# Editing a minibinder against a DUF1569 protein

The target is a DUF1569 domain-containing protein from Gemmataceae.

Target sequence: MPDRRKLTFATLDDAVRDAENLFAKGYDKAGNWDLAQVCFHLAEWMRYPIEGYPQLPLVLRPVFWLVRTAASKKIRNKILTEGFQAGGRTMPQTVSEPGGNASEAVAKLKDVAERFQGHTGPIHPSPLFGPLNKGDALQLQLLHCAHHLSFLIPK

Starting binder: MKKSKKSSEESEEELIYDFLVDLMEDFVGVFYDHFKKNPGNGSSGIEDLLEKLLDVLVDAVEKYFLN

This is the structural model for those sequences.
């Protein structure tokens, strides 16, 4: 594996500042995604708890229901203690085309992070994790930011 | 300078197909190993079998959908 960074963020503002620094200094890729793709992906996952999750394809609904009902605490706790796996895949709708506008993607991430932090209403239950309190939802977002930004190395 | 492409070349249908194939292959492996270890009567190991099948399912969901 290429030499990815080891990152831990205390706040979403820290994650946004890391993305801004990557834009300002430029970066080398240890993974497949450019900065615009990382920021787009993080922003999409960050907005779902406050705006609603996309509808699952029909074939996945019984599968996700079974995992959510039988194992949601197990998988959530595993991610909260171990973080996200390298080399995994994701729904393509959350991955933008390569070569996008990095400045706009960083700004979108900043906007969504601000909205997440300011959100005081209920959060939407995850299709896999089920209901989450805002503290756990925030921690999952921080870990997700650290995971994907770790593949971009500032110059 | 190798180009790596992931986003627009991967379809939802391809992701789901790969997930289902991988899951079914892993299920078959779990069943095969279970009956190899419990050749006479599987009743003593049924809870262990169910737990392993759930673990395989959880691992596959994490691998394909939680990144």
């Amino acid at each position: 594996m290429p030499d990815r960074r080891k990152l831990t963020f205390a706040t979403l503002d820290d994650a946004v500042r890391d993305a801004e620094n990557l834009f300002a200094k430029g970066y080398d890729k240890a993974g497949n995604w450019d900065l615009a793709q990382v920021c787009f992906h993080l922003a999409e996952w960050m907005r779902y708890p406050i705006e609603g999750y996309p509808q699952l394809p029909l074939v996945l609904r019984p599968v996700f229901w079974l995992v959510r009902t039988a194992a949601s605490k197990k998988i959530r706790n595993k991610i909260l203690t171990e973080g996200f796996q390298a080399g995994g895949r994701t729904m393509p709708q959350t991955v933008s085309e390569p070569g996008g506008n990095a400045s706009e993607a960083v700004a979108k991430l900043k906007d969504v992070a601000e909205r997440f932090q300011g959100h005081t209403g209920p959060i939407h239950p995850s299709p896999l994790f089920g209901p989450l309190n805002k503290g756990d939802a925030l921690q999952l977002q921080l870990l997700h930011c650290a995971h994907h930004l770790s593949f971009l190395i500032p110059k | 300078m190798k180009k790596s492409k992931k986003s627009s070349e991967e379809s939802e249908e391809e992701l789901i197909y790969d997930f289902l194939v991988d899951l079914m292959e892993d299920f078959v492996g779990v069943f095969y190993d279970h009956f190899k270890k419990n050749p006479g009567n599987g009743s003593s190991g049924i809870e262990d079998l169910l737990e392993k099948l759930l673990d395989v399912l959880v691992d596959a969901v994490e691998k394909y959908f939680l990144n």

All structures and binding effects described here are inferred by computation, not observed in experiments.

## Step 1: E12->K, F19->E, N67->G

On this prediction, E12->K, F19->E and N67->G would make binding far weaker than in the starting design, our first reference. No reliable complex emerges, so we have only the old contacts to go on. In binder helix 1, E12 lies against target P57 and M91, and F19 against target L60 and V63. The binder's terminal N67 touches target G88 and hydrogen-bonds through its backbone to target H41 and T90. Putting a charge in place of the F19 ring is a plausible culprit, though any of the three could contribute.

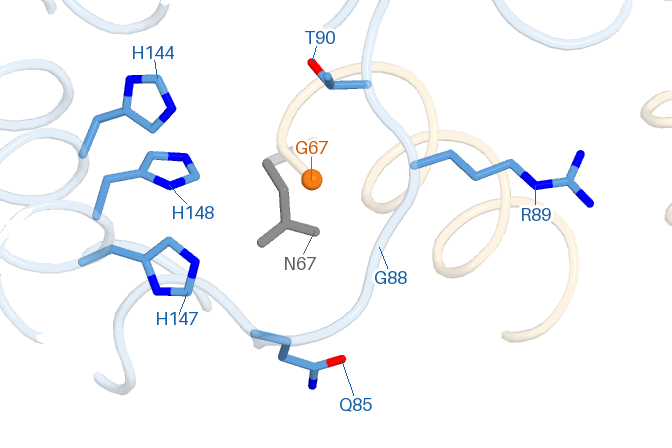
N67->G near target G88, R89 and T90, with the old side chain gray, the new one orange and target residues blue. These views use one predicted model apiece and draw its polar contacts as dashes; a bond that most other predictions lack is treated as absent in the text.

## Step 2: D59->V, V61->P

The D59->V, V61->P variant's engagement with the target likely fades sharply, and its placement is uncertain. Both sites are in binder helix 2, where D59 only grazes target K78 and V61 rests on target L128. Proline lacks the amide hydrogen a helix needs, so it may distort this stretch of the binding surface.

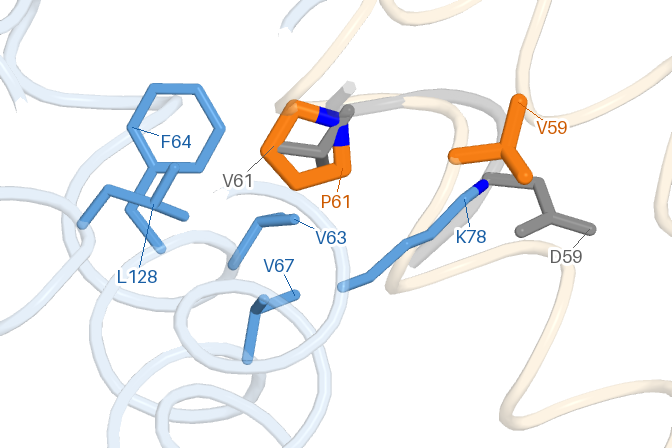
V61->P and D59->V with target F64, K78 and L128.

## Step 3: K6->Q, E10->K, Y64->N

If the binder undergoes K6->Q, E10->K and Y64->N, its complex is expected to form much less readily. Binder positions 6 and 10 had no consistent contacts; now Q6 touches target W33, and K10 brings a positive charge near target R89. Binder N64 hydrogen-bonds to that arginine and to the target T90 backbone, but the tyrosine's packing on R89 is gone, as is the salt bridge from binder D18. The new bonds apparently cannot offset these disturbances around R89.

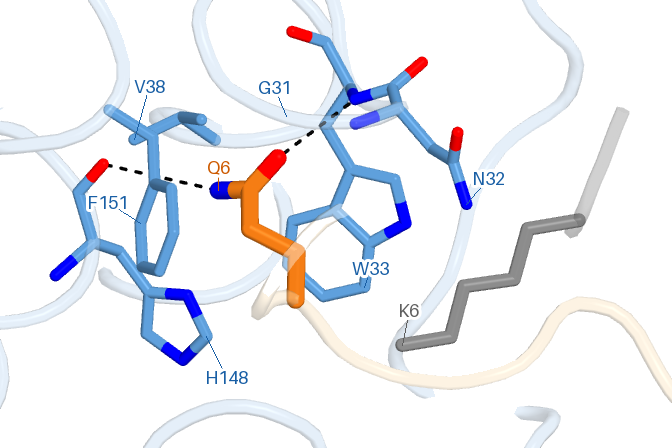
K6->Q near target N32 and W33, with the old binder superposed on the new pose.

## Step 4: K3->P, K6->S, L20->Y

K3->P, K6->S and L20->Y leave the binder's predicted hold tighter, and this variant becomes the reference. Binder positions 3 and 6 make no lasting contact before or after. In helix 1, L20 hardly reached target V59, whereas Y20 lies against target L60 and V63 and hydrogen-bonds to the V59 backbone. A ring with a polar tip suits a greasy patch with an accessible backbone. That is the likeliest explanation, although the tyrosine is not tested alone.

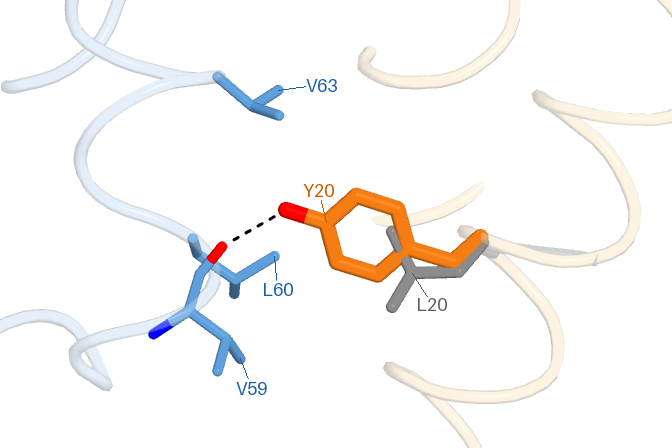
L20->Y beside target V59, L60 and V63.

## Step 5: E12->D, Y20->K, F65->L

The binder with E12->D, Y20->K and F65->L is predicted to fall far short of the reference, with no dependable pose. Binder E12, now against target M91 and P92, is shortened, and the Y20 ring gives way to a charge. In helix 2, binder F65 spans target L60, F64 and M91; leucine keeps the hydrophobicity but may not fill that space.

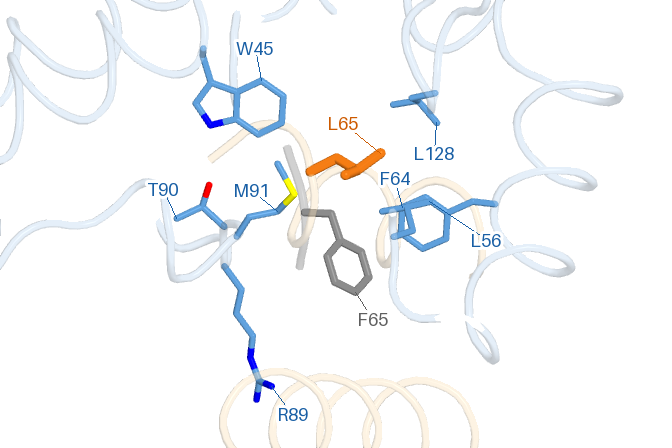
F65->L among target F64, M91 and L128.

## Step 6: F19->D, L57->F

With F19->D and L57->F, binding drops steeply, per the model, and no trustworthy arrangement is found. Aspartate would be costly to bury against target L60 and V63, where the binder's ring sat. Binder L57, in helix 2, fits against target L66 and V67, and phenylalanine might crowd them. The two effects cannot be separated.

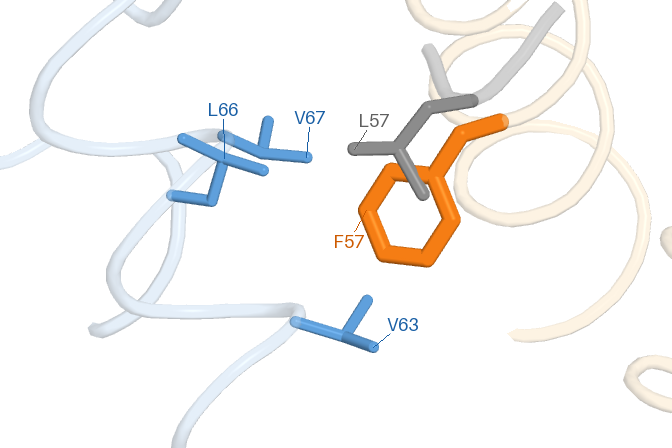
L57->F near target V63, L66 and V67, with the variant superposed on the earlier pose.

## Step 7: E12->L, Y20->F, S43->E

On this prediction, E12->L, Y20->F and S43->E would make binding about the same, so the reference stays. Binder L12 keeps target M91 and P92 and adds P57, while position 43 still has no regular contact. Binder F20 gives up the hydrogen bond but covers target V59, L60 and V63. The ring may therefore matter more than its hydroxyl, unless the leucine or a new backbone bond from binder N67 to target R89 masks a loss.

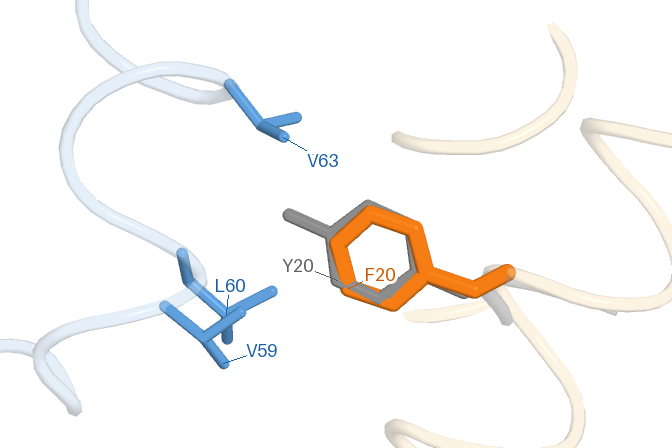
Y20->F against target V59, L60 and V63.

## Step 8: E12->D, Y20->F, V58->I

With E12->D, Y20->F and V58->I, engagement likely fades. Binder F20 again packs on target L60 and V63 without the hydrogen bond. The shorter D12 only brushes target P57, M91 and P92, while binder I58, in helix 2, adds target A71 to the valine's contact with I75. Since F20 was tolerated in step 7, lost reach at position 12 is a reasonable suspect, though the isoleucine is not cleared.

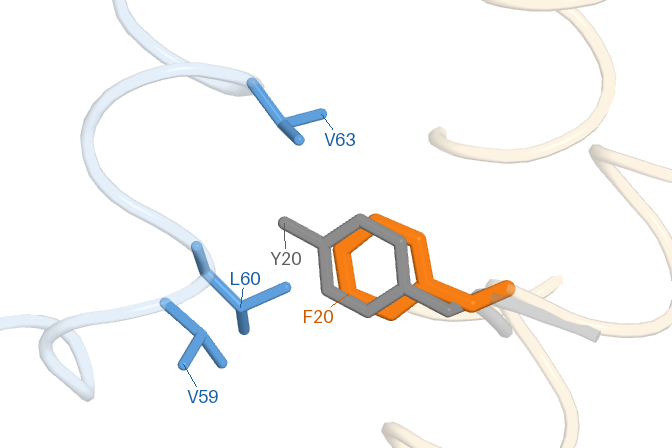
Y20->F with target V59, L60 and V63.

## Step 9: Y20->I, L57->V, L66->Q

Given Y20->I, L57->V and L66->Q, the complex should form far less readily, and the model cannot place the binder with confidence. Position 20 loses its ring, and position 57 has less reach toward target L66 and V67. The binder's own L66, in its terminal loop, nestles against target I75, L128 and F129, an oily site that probably offers little to a glutamine amide.

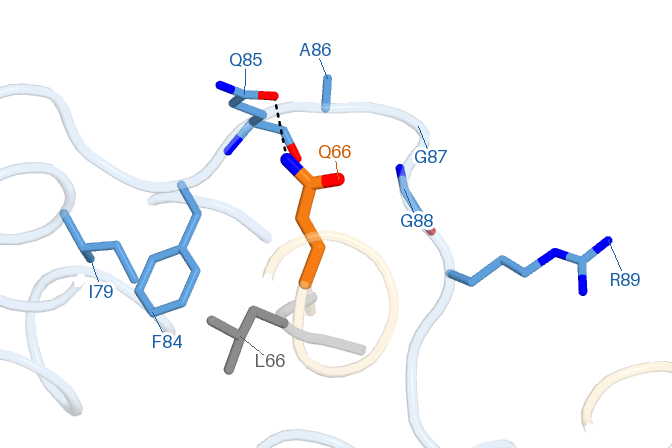
L66->Q near target I79, F84 and Q85.

## Step 10: E12->F, V58->I, V61->Y

E12->F, V58->I and V61->Y leave the modelled hold much looser. Yet each residue touches more: binder F12 adds target P57 and L60, and I58 adds target A71 and K74. Binder Y61 extends from target L128 to F64, V67 and I75, and hydrogen-bonds to the target backbone at P127 and L128. Elsewhere, binder L15, L54 and E62 lose target M91, A71 and Q85, respectively. The extra bulk may unseat its neighbours, but the contacts hardly explain so large a loss.

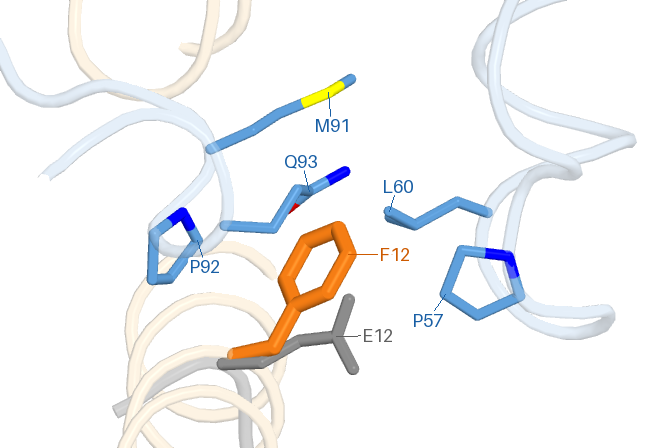
E12->F among target P57, L60, M91 and P92.

## Step 11: E12->L, L15->I, L57->A

The binder carrying E12->L, L15->I and L57->A is computed to underperform the reference. Binder L12 keeps only target P92, and I15 also touches P92 in place of the leucine's R89 and M91. Binder A57 loses target L66 and scarcely reaches V67, while Y20 slips off target V63. A new salt bridge from binder E10 to target R89 seems poor compensation for thinner packing along both helices.

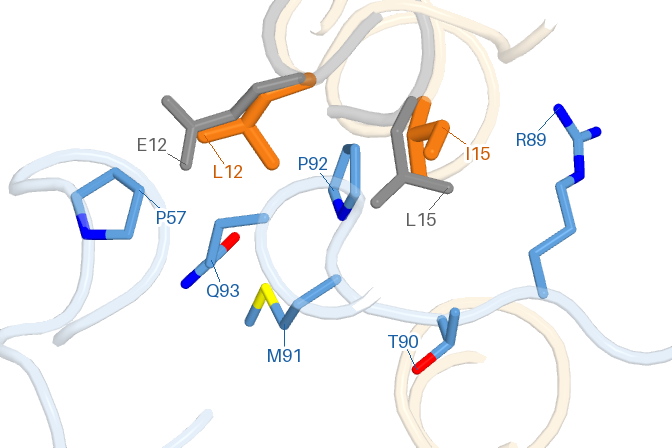
E12->L and L15->I near target R89, M91 and P92.

## Step 12: E12->Q, V61->A

After E12->Q and V61->A, predicted binding drops heavily. Binder Q12 retains target P92 but loses M91. Binder A61 touches target F64 and V67 instead of L128, and binder L66 picks up target I79. A lone methyl group may leave the space beside L128 underfilled, though these modest shifts do not fully account for the result.

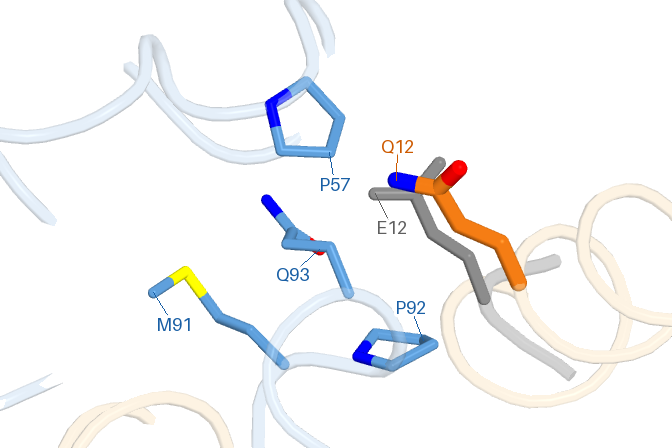
E12->Q beside target P57, M91 and P92.

## Step 13: F19->I, F65->R

On this prediction, F19->I and F65->R would make binding much weaker, with no credible complex. The binder loses both rings that flank target L60. Isoleucine is still hydrophobic but smaller and differently shaped, and arginine would bring a charge among target L60, F64 and M91. Either could be damaging.

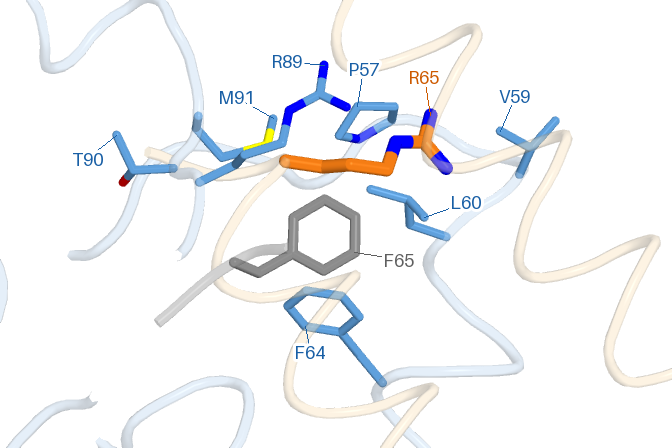
F65->R near target L60, F64 and M91, with the variant superposed on the earlier pose.

## Step 14: V61->I, E62->M

The V61->I, E62->M variant's engagement likely intensifies, and it becomes the reference, keeping the edits from step 4. Binder I61 retains target L128 and adds F64. Next to it in helix 2, M62 surrenders the glutamate's salt bridge to target K78 and its contact with Q85, but lies against target I75 and K78. Binder L57 also gains target V63, and binder N67 a backbone bond to target R89. A modest increase in nonpolar packing appears to outweigh the lost charge pair, though neither edit can be credited alone.

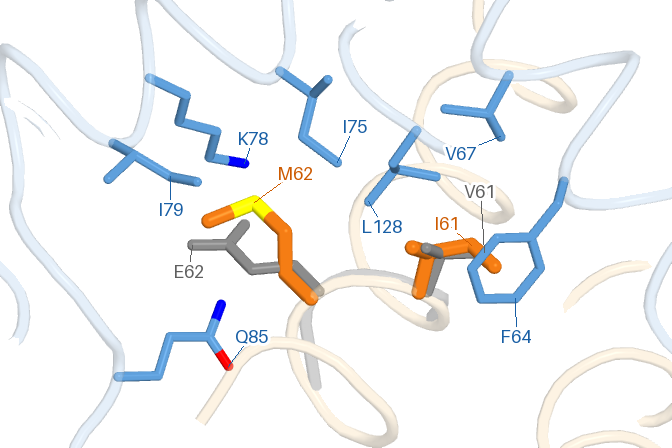
E62->M and V61->I with target F64, I75, K78 and L128.

## Step 15: F19->A, Y20->W

If the binder takes F19->A and Y20->W, the complex is expected to form much less readily, and its geometry is unresolved. Alanine removes the ring that covered target L60 and V63. Tryptophan offers a larger ring next door, but may fit poorly there and cannot reproduce the tyrosine hydroxyl's geometry against the target V59 backbone.

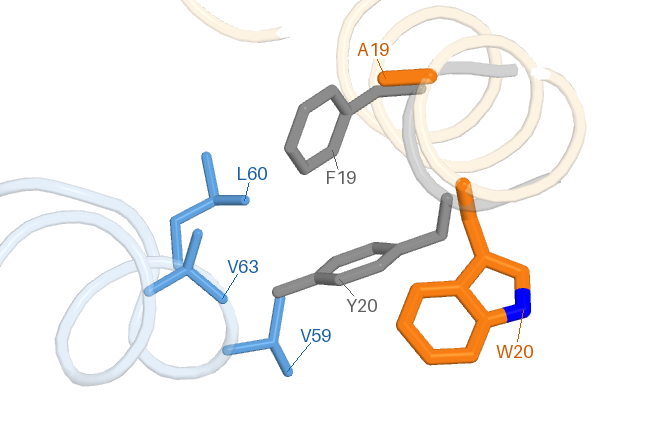
Y20->W and F19->A beside target V59, L60 and V63.

## Step 16: E12->Q, L15->A, F65->E

E12->Q, L15->A and F65->E leave the predicted hold far looser, without a convincing pose. All three original binder residues contact target M91. Alanine would also withdraw L15's packing on target R89, and glutamate would put a carboxylate where the F65 ring met target L60 and F64. This probably dismantles a shared hydrophobic cluster.

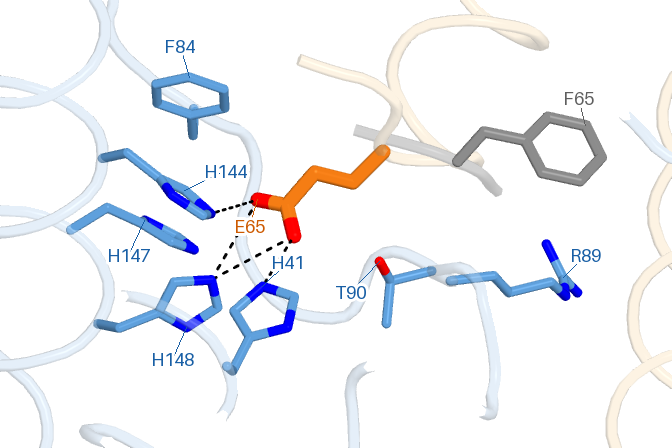
F65->E near target H41, R89 and T90.

## What this target wants

The best design overall comes from step 14 and carries K3->P, K6->S, L20->Y, V61->I and E62->M. It is predicted to bind better than the start, with a confidently modelled interface.

Final binder: MKPSKSSSEESEEELIYDFYVDLMEDFVGVFYDHFKKNPGNGSSGIEDLLEKLLDVLVDAIMKYFLN

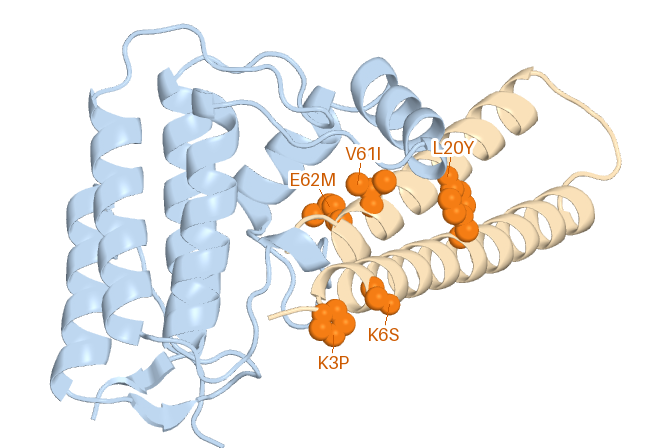
The final complex, with the target pale blue, the binder pale orange and the changed side chains as orange spheres.

The predictions favor a fitted hydrophobic face across both binder helices, although every step combines edits, so single-site preferences remain inferences. Binder F19 and F65 supply rings against target L60, V63, F64 and M91, and every variant replacing either fares far worse. Position 20 favors tyrosine, with phenylalanine tolerated in one setting. Aliphatic side chains at binder L15, I16, L54, L57, V58 and L66 complete the face, along with isoleucine at 61 and methionine at 62 against target F64, L128 and I75. Position 12 seems to need enough reach to touch target M91 and P92.

At the polar edges, the favored design pairs binder D18, D55 and D59 with target R89, K74 and K78, respectively. It also keeps binder Y64 against R89 and backbone hydrogen bonds between the binder's C-terminus and target H41, R89 and T90.

The predictions argue against charges in the hydrophobic face, added positive charge near target R89, proline within helix 2, and shrinking the packing residues. More bulk is no guarantee either: at binder position 61, the favored design has just one carbon more than the original valine.